Biochemist: The target is a bacterial glycosyltransferase 2-like domain-containing protein, and the binder is a 64-residue minibinder.

Target: MTPISGLVITLNEAHNIVDCLSSMKRVCDDIVVVDSGSIDGTVELARGQGAQVIVQKPFLGDGPQRSLGLPYCRHSWVLNLDADERLEDDFVEYVKQTDLDSLGVDLVETRRRNFLGDRFTPYAGQYPDYVKRLFHKERADFKPVVAHSHVETDSSRKVPVHITHFSYRDYPDLIAKSRYSGWLARDLAESGKSLHVWQPILHGSWAFFRHYVIQAGFLAGLDGLTISLCKGLSSYLKYAHAIELRRIRKKEKA

Starting design: MLEFLADMVEDLMEIVDRREDDRRINENGEYDHHHHDHYGYSSNSPAMRFLRFLYDILRALIDQ

The predicted pose of the binder on its target:
Amino acid sequence: MTPISGLVITLNEAHNIVDCLSSMKRVCDDIVVVDSGSIDGTVELARGQGAQVIVQKPFLGDGPQRSLGLPYCRHSWVLNLDADERLEDDFVEYVKQTDLDSLGVDLVETRRRNFLGDRFTPYAGQYPDYVKRLFHKERADFKPVVAHSHVETDSSRKVPVHITHFSYRDYPDLIAKSRYSGWLARDLAESGKSLHVWQPILHGSWAFFRHYVIQAGFLAGLDGLTISLCKGLSSYLKYAHAIELRRIRKKEKA
Amino acid sequence: MLEFLADMVEDLMEIVDRREDDRRINENGEYDHHHHDHYGYSSNSPAMRFLRFLYDILRALIDQ
Repeated sequence: MTPISGLVITLNEAHNIVDCLSSMKRVCDDIVVVDSGSIDGTVELARGQGAQVIVQKPFLGDGPQRSLGLPYCRHSWVLNLDADERLEDDFVEYVKQTDLDSLGVDLVETRRRNFLGDRFTPYAGQYPDYVKRLFHKERADFKPVVAHSHVETDSSRKVPVHITHFSYRDYPDLIAKSRYSGWLARDLAESGKSLHVWQPILHGSWAFFRHYVIQAGFLAGLDGLTISLCKGLSSYLKYAHAIELRRIRKKEKA
Repeated sequence: MLEFLADMVEDLMEIVDRREDDRRINENGEYDHHHHDHYGYSSNSPAMRFLRFLYDILRALIDQ
């Protein structure tokens, strides 16, 4: 078994962190937690699990927070989990049976099961979900940007093993966390692209149709419908807010 | 309108690429990323070739 260091970034994850770290201990020799200034006992709980905790406040962004933890990882192979994630048995068995250094790759991508409460659906775009969790810290080009990192190296491998992700507790939580990204709307507003008042409804309707019909959300009952509606709303709001931002900027430059 | 249609085709390309990657992994047990087209997609199925064709047409019309 190849030695692996764990890496987790945290902010107010007291309800999650013990289970997260317990699952990681099945394969990790050492675990580094980079905490963004938790006030709910997360740091104490993580230390109680044997993790090395580094408190970094203010929050620098997901990538930069991870980059702070990497030098403290004892091993070259790093497993990065979010605090609301758990390793599944197939993941643990794969890592135990695999010499990672012999793979000829710098990044191993795994499947993620996204849960709404205790319910899982493979529909409405929720599965498969390949995530970049296991990488060689000296050879992988892991860019710490806010936007989606296109870290597609010539040396990555996708494997059919899983982590569990507790995405949402219930529908109110789903709605609250299904926000459009404000920076995506700002990026769109600044892009120079034409924005027209019909675009929010077109993009929102397309996102709903894509998730509910094309990605078979209708097979997941009320969960599939609710997820698809939230995806539609998020896309709608991205375009609506971009138009709003341009109207505000135009008034400011009068 | 042409930008919206191009966005739709790109979304479909992502769906097709992801599903074909997943099918290949289920059949072979794993998959190394070492082949990509100029849009970053690894699939070369008939569906993906058609979507690339549509996307190329839409981009050409947009750039006029």

How does the binder sit?

Structural biologist: Every structure and outcome here is computed, not measured. The binder's first helix lays F4, M8 and L12 against the target's W206, with F4 also reaching L202 and H203. Binder D11 hydrogen-bonds to W206 and forms a salt bridge with target R210. Further along, binder D22 and I25 meet a patch around target R111, P128 and Y130. Then a short binder strand pairs with the target's, Y31 to K158 and H33 to S156, through backbone hydrogen bonds.

Biochemist: The first candidate makes four binder replacements: M1V, I15L, R18L and D32S. Are they favourable or unfavourable for binding?

Structural biologist: Neither; the prediction looks neutral, so the starting design stays. V1 shifts from target L202 to W198, L15 still rests against R210 and Q215, and L18 adds Y130 to its P128 contact. S32 trades a salt bridge with R157 for a hydrogen bond. Other hydrogen bonds come and go, so gains and losses may cancel.

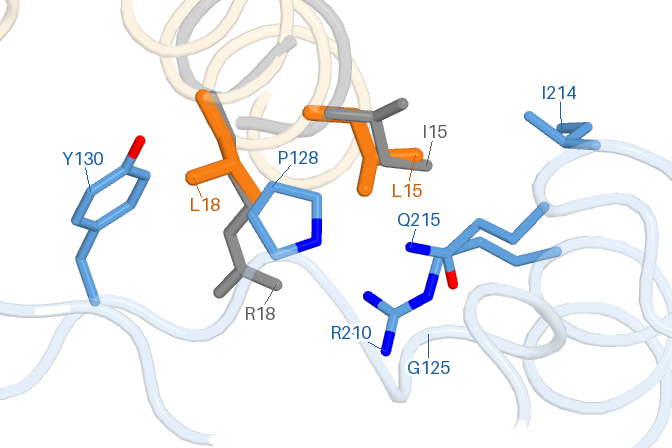
I15L and R18L near target P128, Y130, R210 and Q215, with old side chains gray, new ones orange and target residues blue. Throughout, dashed lines are the polar contacts of just the one model drawn; the text goes by what most predictions agree on, which may be fewer bonds.

Biochemist: Are I25V and N26E expected to increase affinity?

Structural biologist: Yes, an increase is expected, and this becomes the best design so far. At the end of the first helix, the smaller valine keeps isoleucine's contacts with target Y130, K158 and P160 and adds V159. Position 26 goes from a hydrogen bond with target R111 to a salt bridge. A snugger fit and better charge pairing are both plausible causes.

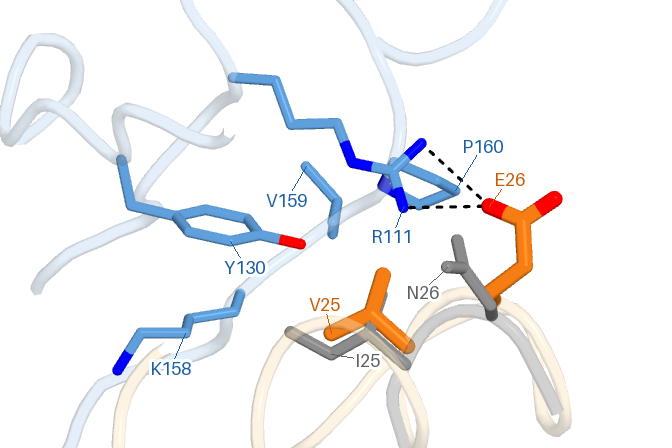
I25V and N26E with target R111, Y130, K158, V159 and P160.

Biochemist: On top of that, do D21N and H38K favour binding or disfavour it?

Structural biologist: They favour it in the model, and both are carried forward. N21 stays against target K158 but gives up the aspartate's salt bridge, while loop position 38 has no lasting contact before or after. The contacts don't explain the gain.

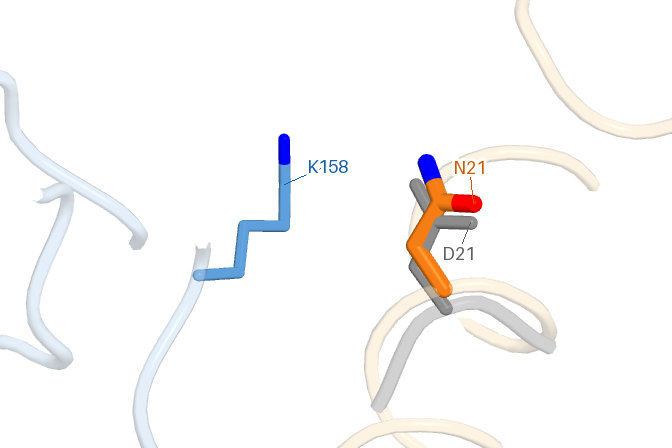
D21N beside target K158.

Biochemist: Are E27K, E30R, H33S and H36L favourable or unfavourable?

Structural biologist: Favourable, by prediction, making this the best design so far. Positions 27 and 36 don't engage the target, and S33 keeps the backbone bond to target S156. In the loop before the strand, R30 still lies against target R157, but a salt bridge becomes a meeting of like charges. That would ordinarily cost something, so the cause of the gain is unclear.

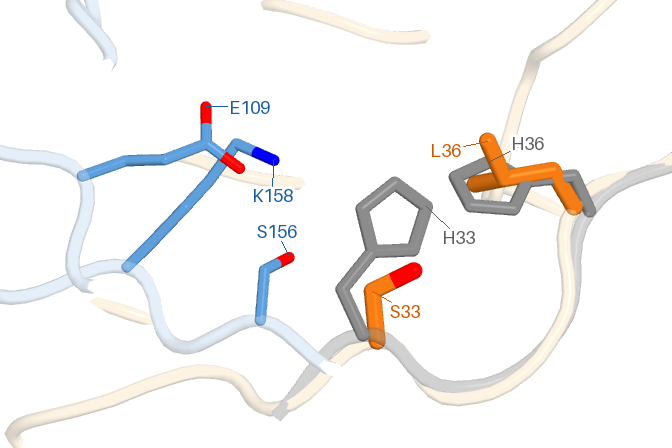
H33S and H36L with target E109, S156 and K158.

Biochemist: Should S42N with A47L raise affinity?

Structural biologist: No; no change is expected, and neither is kept. One is in a loop and the other in the second helix, both without persistent target contact. Binder Y31 stops leaning on target K158, apparently at little cost.

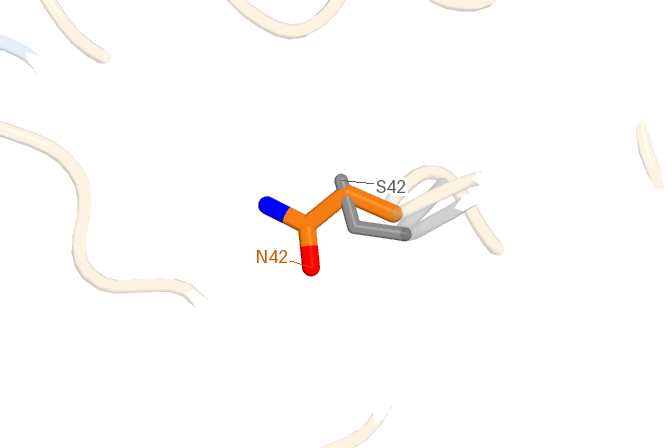
S42N, with no target residue close enough to draw.

Biochemist: Do R18K and Q64A favour binding or disfavour it?

Structural biologist: Neither, the model suggests, so they are set aside. Lysine only grazes target P128, where arginine rested against it, and the binder's last residue stays out of the interface. The P128 contact from position 18 seems to matter little.

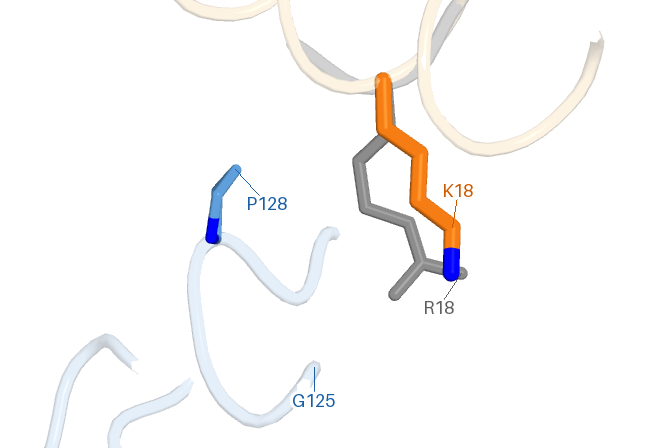
R18K near target G125 and P128.

Biochemist: How does a candidate with M1Y, F4L, D22E and V25Q fare?

Structural biologist: It is predicted to be strongly unfavourable and is dropped. The model cannot place it reliably, so there are no new contacts to read. It alters both ends of the helix: M1 and F4 by target L202, and D22 and V25 by Y130. Losing an aromatic ring or putting a polar amide in valine's place could hurt, but no single replacement can be blamed.

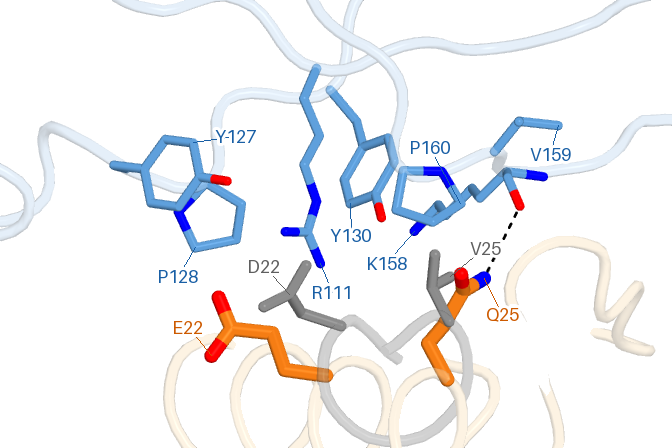
V25Q and D22E with target R111, P128, Y130 and K158.

Biochemist: Is an increase in affinity expected from L5M and D22H?

Structural biologist: No, it should stay about level, and the best design so far stands. Position 5 remains off the interface. H22 loses the salt bridge to target R111 but keeps the hydrogen bond to Y130 and lies against R111, Y127, P128 and Y130. Its ring may make up in contact what it loses in charge.

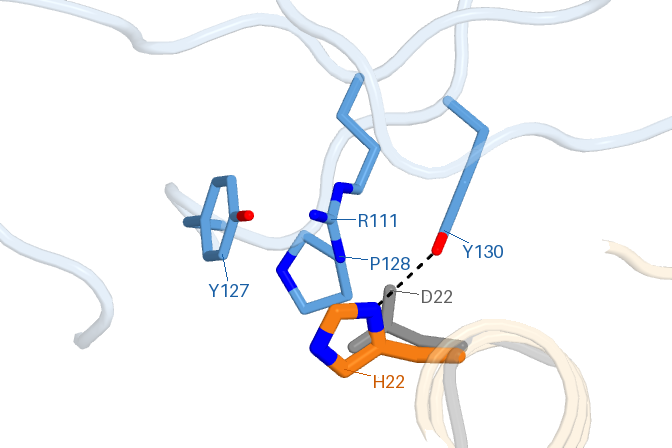
D22H among target R111, Y127, P128 and Y130.

Biochemist: Which way do E26P and D32H push binding?

Structural biologist: Heavily against it, in the prediction, so both are discarded. P26 loses the salt bridge to target R111 and only brushes P160; H32 loses the one to R157 and hardly reaches S156. Binder G29 gains a backbone bond to R157, but Y31 loses its strand pairing with K158, and R18 and N21 lose their contacts. Proline has no backbone NH to donate, so it may distort the helix end and displace the strand. The earlier neutral candidate with D32S suggests that losing the R157 bridge isn't the whole explanation.

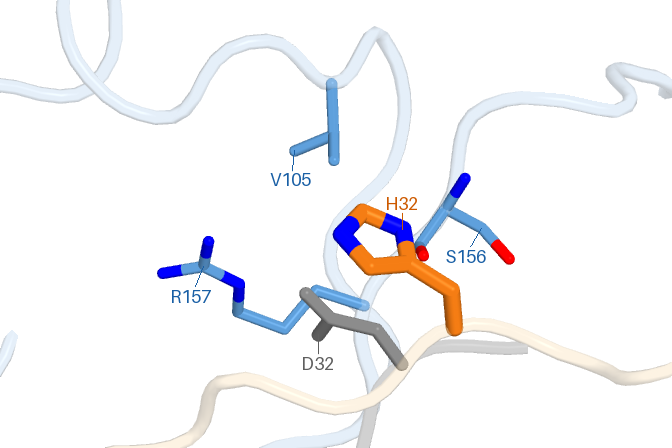
D32H near target V105, S156 and R157.

Biochemist: Are R18V and S33R favourable or unfavourable?

Structural biologist: Neither; they look neutral in the model and aren't adopted. V18 still touches target P128. R33 keeps the strand pairing and adds hydrogen bonds to S156 and the backbone of T153. Such bonds may gain little because they compete with water.

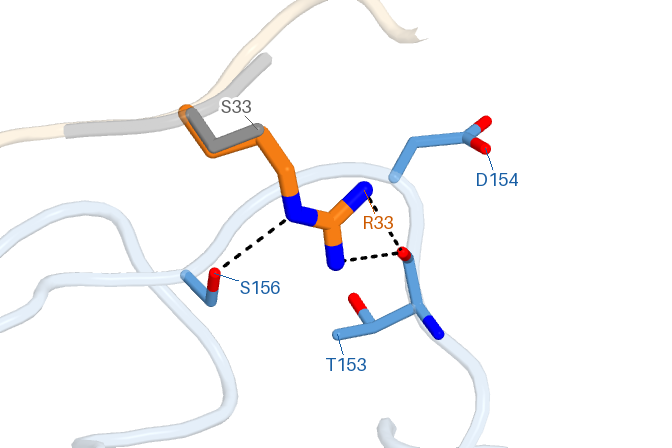
S33R with target T153, D154 and S156.

Biochemist: Would F4H with Y31W be expected to bind more tightly?

Structural biologist: No; a decrease is expected, and we keep the best design so far. W31 preserves tyrosine's contacts with target K158. H4 retains L202 and H203, even hydrogen-bonding to H203, but loses W206. I suspect the smaller, more polar ring suits this patch less well, though Y31W could contribute.

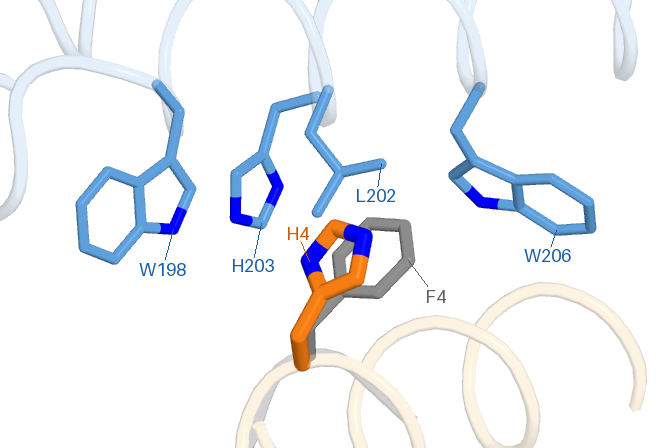
F4H with target W198, L202, H203 and W206.

Biochemist: Do M8E and R30Q favour binding or disfavour it?

Structural biologist: They are predicted to disfavour it and are left behind. Q30 replaces the like-charge pairing at target R157 with a hydrogen bond, which sounds helpful. E8 still meets target W206, but brings a carboxylate to an aromatic surface that methionine covered. The cost of shielding that charge from water is the likelier cause.

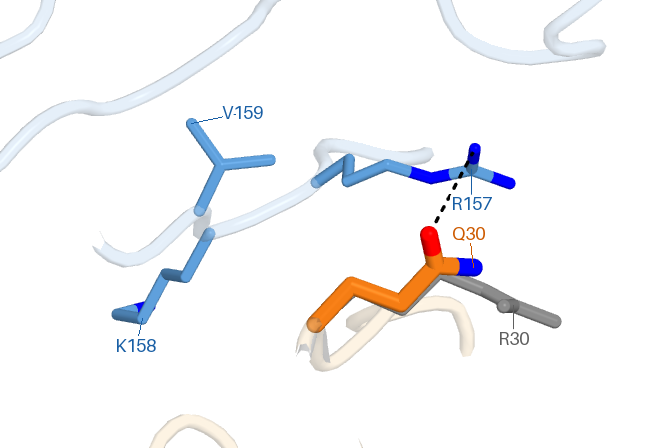
R30Q beside target R157, K158 and V159.

Biochemist: What is the verdict on D11R, R18I, D22Y and V25W?

Structural biologist: Very unfavourable as computed, with no trustworthy placement on the target, so none is kept. D11R removes the acid that bonded to target W206 and R210 and would put a positive charge near that arginine. Tyrosine and tryptophan could crowd the Y130 patch, while I18 changes a position that has seemed tolerant. These are inferences without a structure to confirm them.

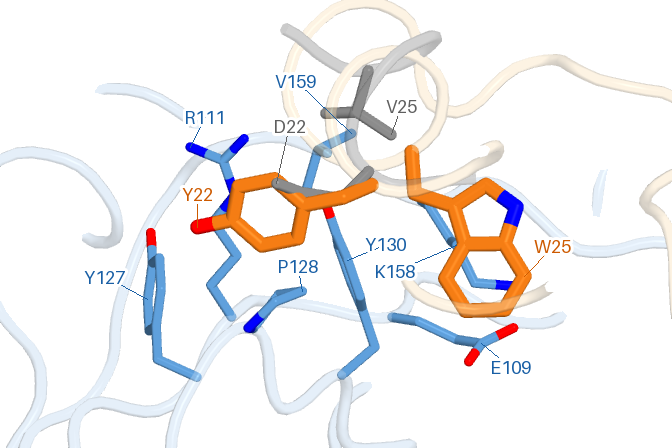
V25W and D22Y, laid onto the earlier design's pose, near target R111, P128, Y130 and K158.

Biochemist: Are F4Y and M8N likely to improve affinity?

Structural biologist: No; the model expects a drop, so the best design so far is unchanged. Y4 keeps phenylalanine's partners and adds target W198 and a hydrogen bond to the L202 backbone. Binder E14 also gains a salt bridge with target R210. N8 still touches W206, but a short polar amide probably covers it less well than methionine.

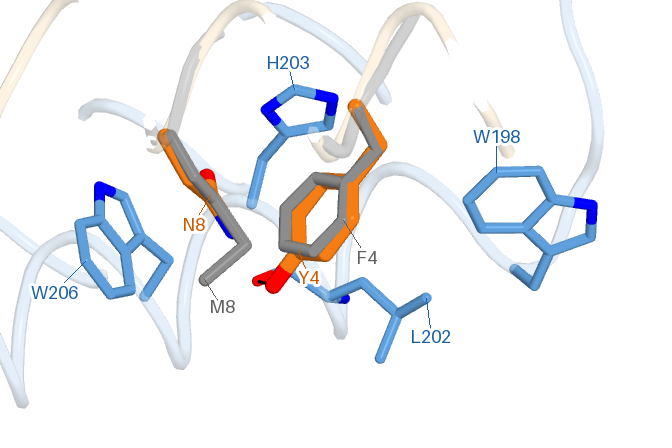
F4Y and M8N with target W198, L202, H203 and W206.

Biochemist: And does F4Y with M8L favour binding or disfavour it?

Structural biologist: It is also predicted to disfavour it and isn't retained. L8 meets target W206, Y4 again bonds to the L202 backbone, and the E14 bridge reappears, though binder R18 now sits near the like charge of target R210. Hydrophobicity at position 8 doesn't rescue the design. Either tyrosine carries the cost in both candidates, or methionine's flexible shape matters, or both.

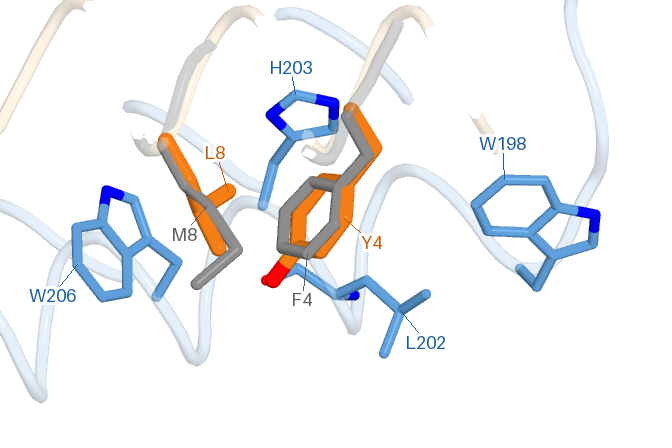
F4Y and M8L with target W198, L202, H203 and W206.

Biochemist: Are F4I and D11E favourable or unfavourable?

Structural biologist: Unfavourable, according to the model, and both are dropped. I4 keeps target H203 but leaves L202 and W206 for W198 and Q199. The longer E11 keeps its hydrogen bond to W206 and salt bridge to R210, yet no longer lies against the tryptophan. Both replacements uncover W206, which may explain the loss.

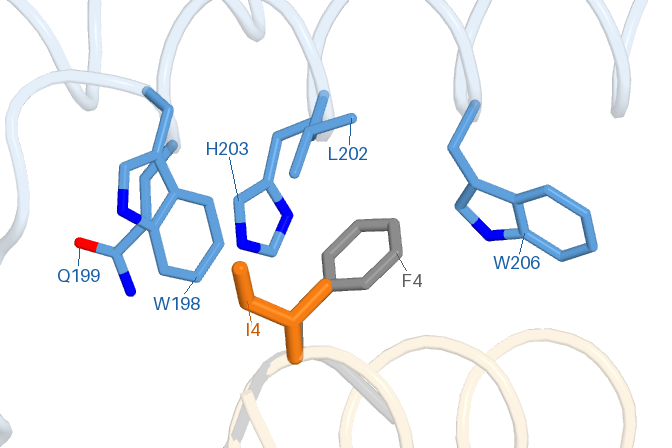
F4I with target W198, Q199, L202, H203 and W206.

Biochemist: Which design is best overall?

Structural biologist: The one carrying D21N, I25V, N26E, E27K, E30R, H33S, H36L and H38K. It is predicted to bind far better than the start, with a confidently modelled interface.

Final design: MLEFLADMVEDLMEIVDRRENDRRVEKNGRYDSHHLDKYGYSSNSPAMRFLRFLYDILRALIDQ

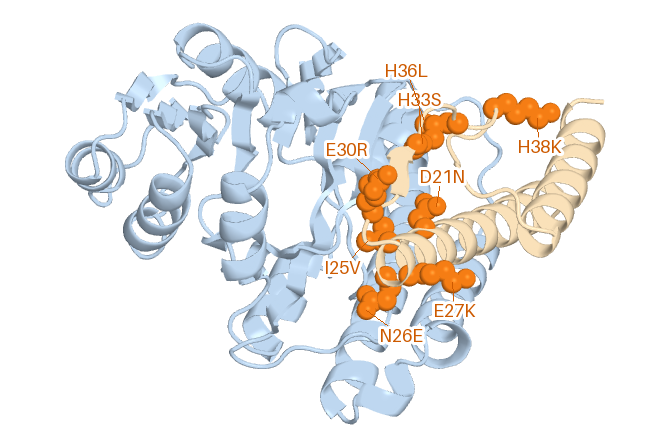
The final complex, with the target pale blue, the binder pale orange and side chains that differ from the start as orange spheres.

Biochemist: So what does this target want from a binder?

Structural biologist: The predictions favour covering target W206 with F4, M8 and L12, alongside a short acid, D11, paired with R210. Further along, they favour a compact hydrophobic V25 against target Y130, an acidic E26 facing R111, and a hydrogen-bonding side chain at 22, where aspartate and histidine both serve. Binder positions 31 and 33 should keep their backbone pairing with the target strand. Positions 18 and 33 accept varied side chains, and extra hydrogen bonds or salt bridges don't guarantee a gain.

Replacements always came in groups, so the cautions are inferences. Avoid replacing F4 or M8, reversing the charge at 11, putting bulky or polar residues at 25, and placing proline where the helix leads towards the strand.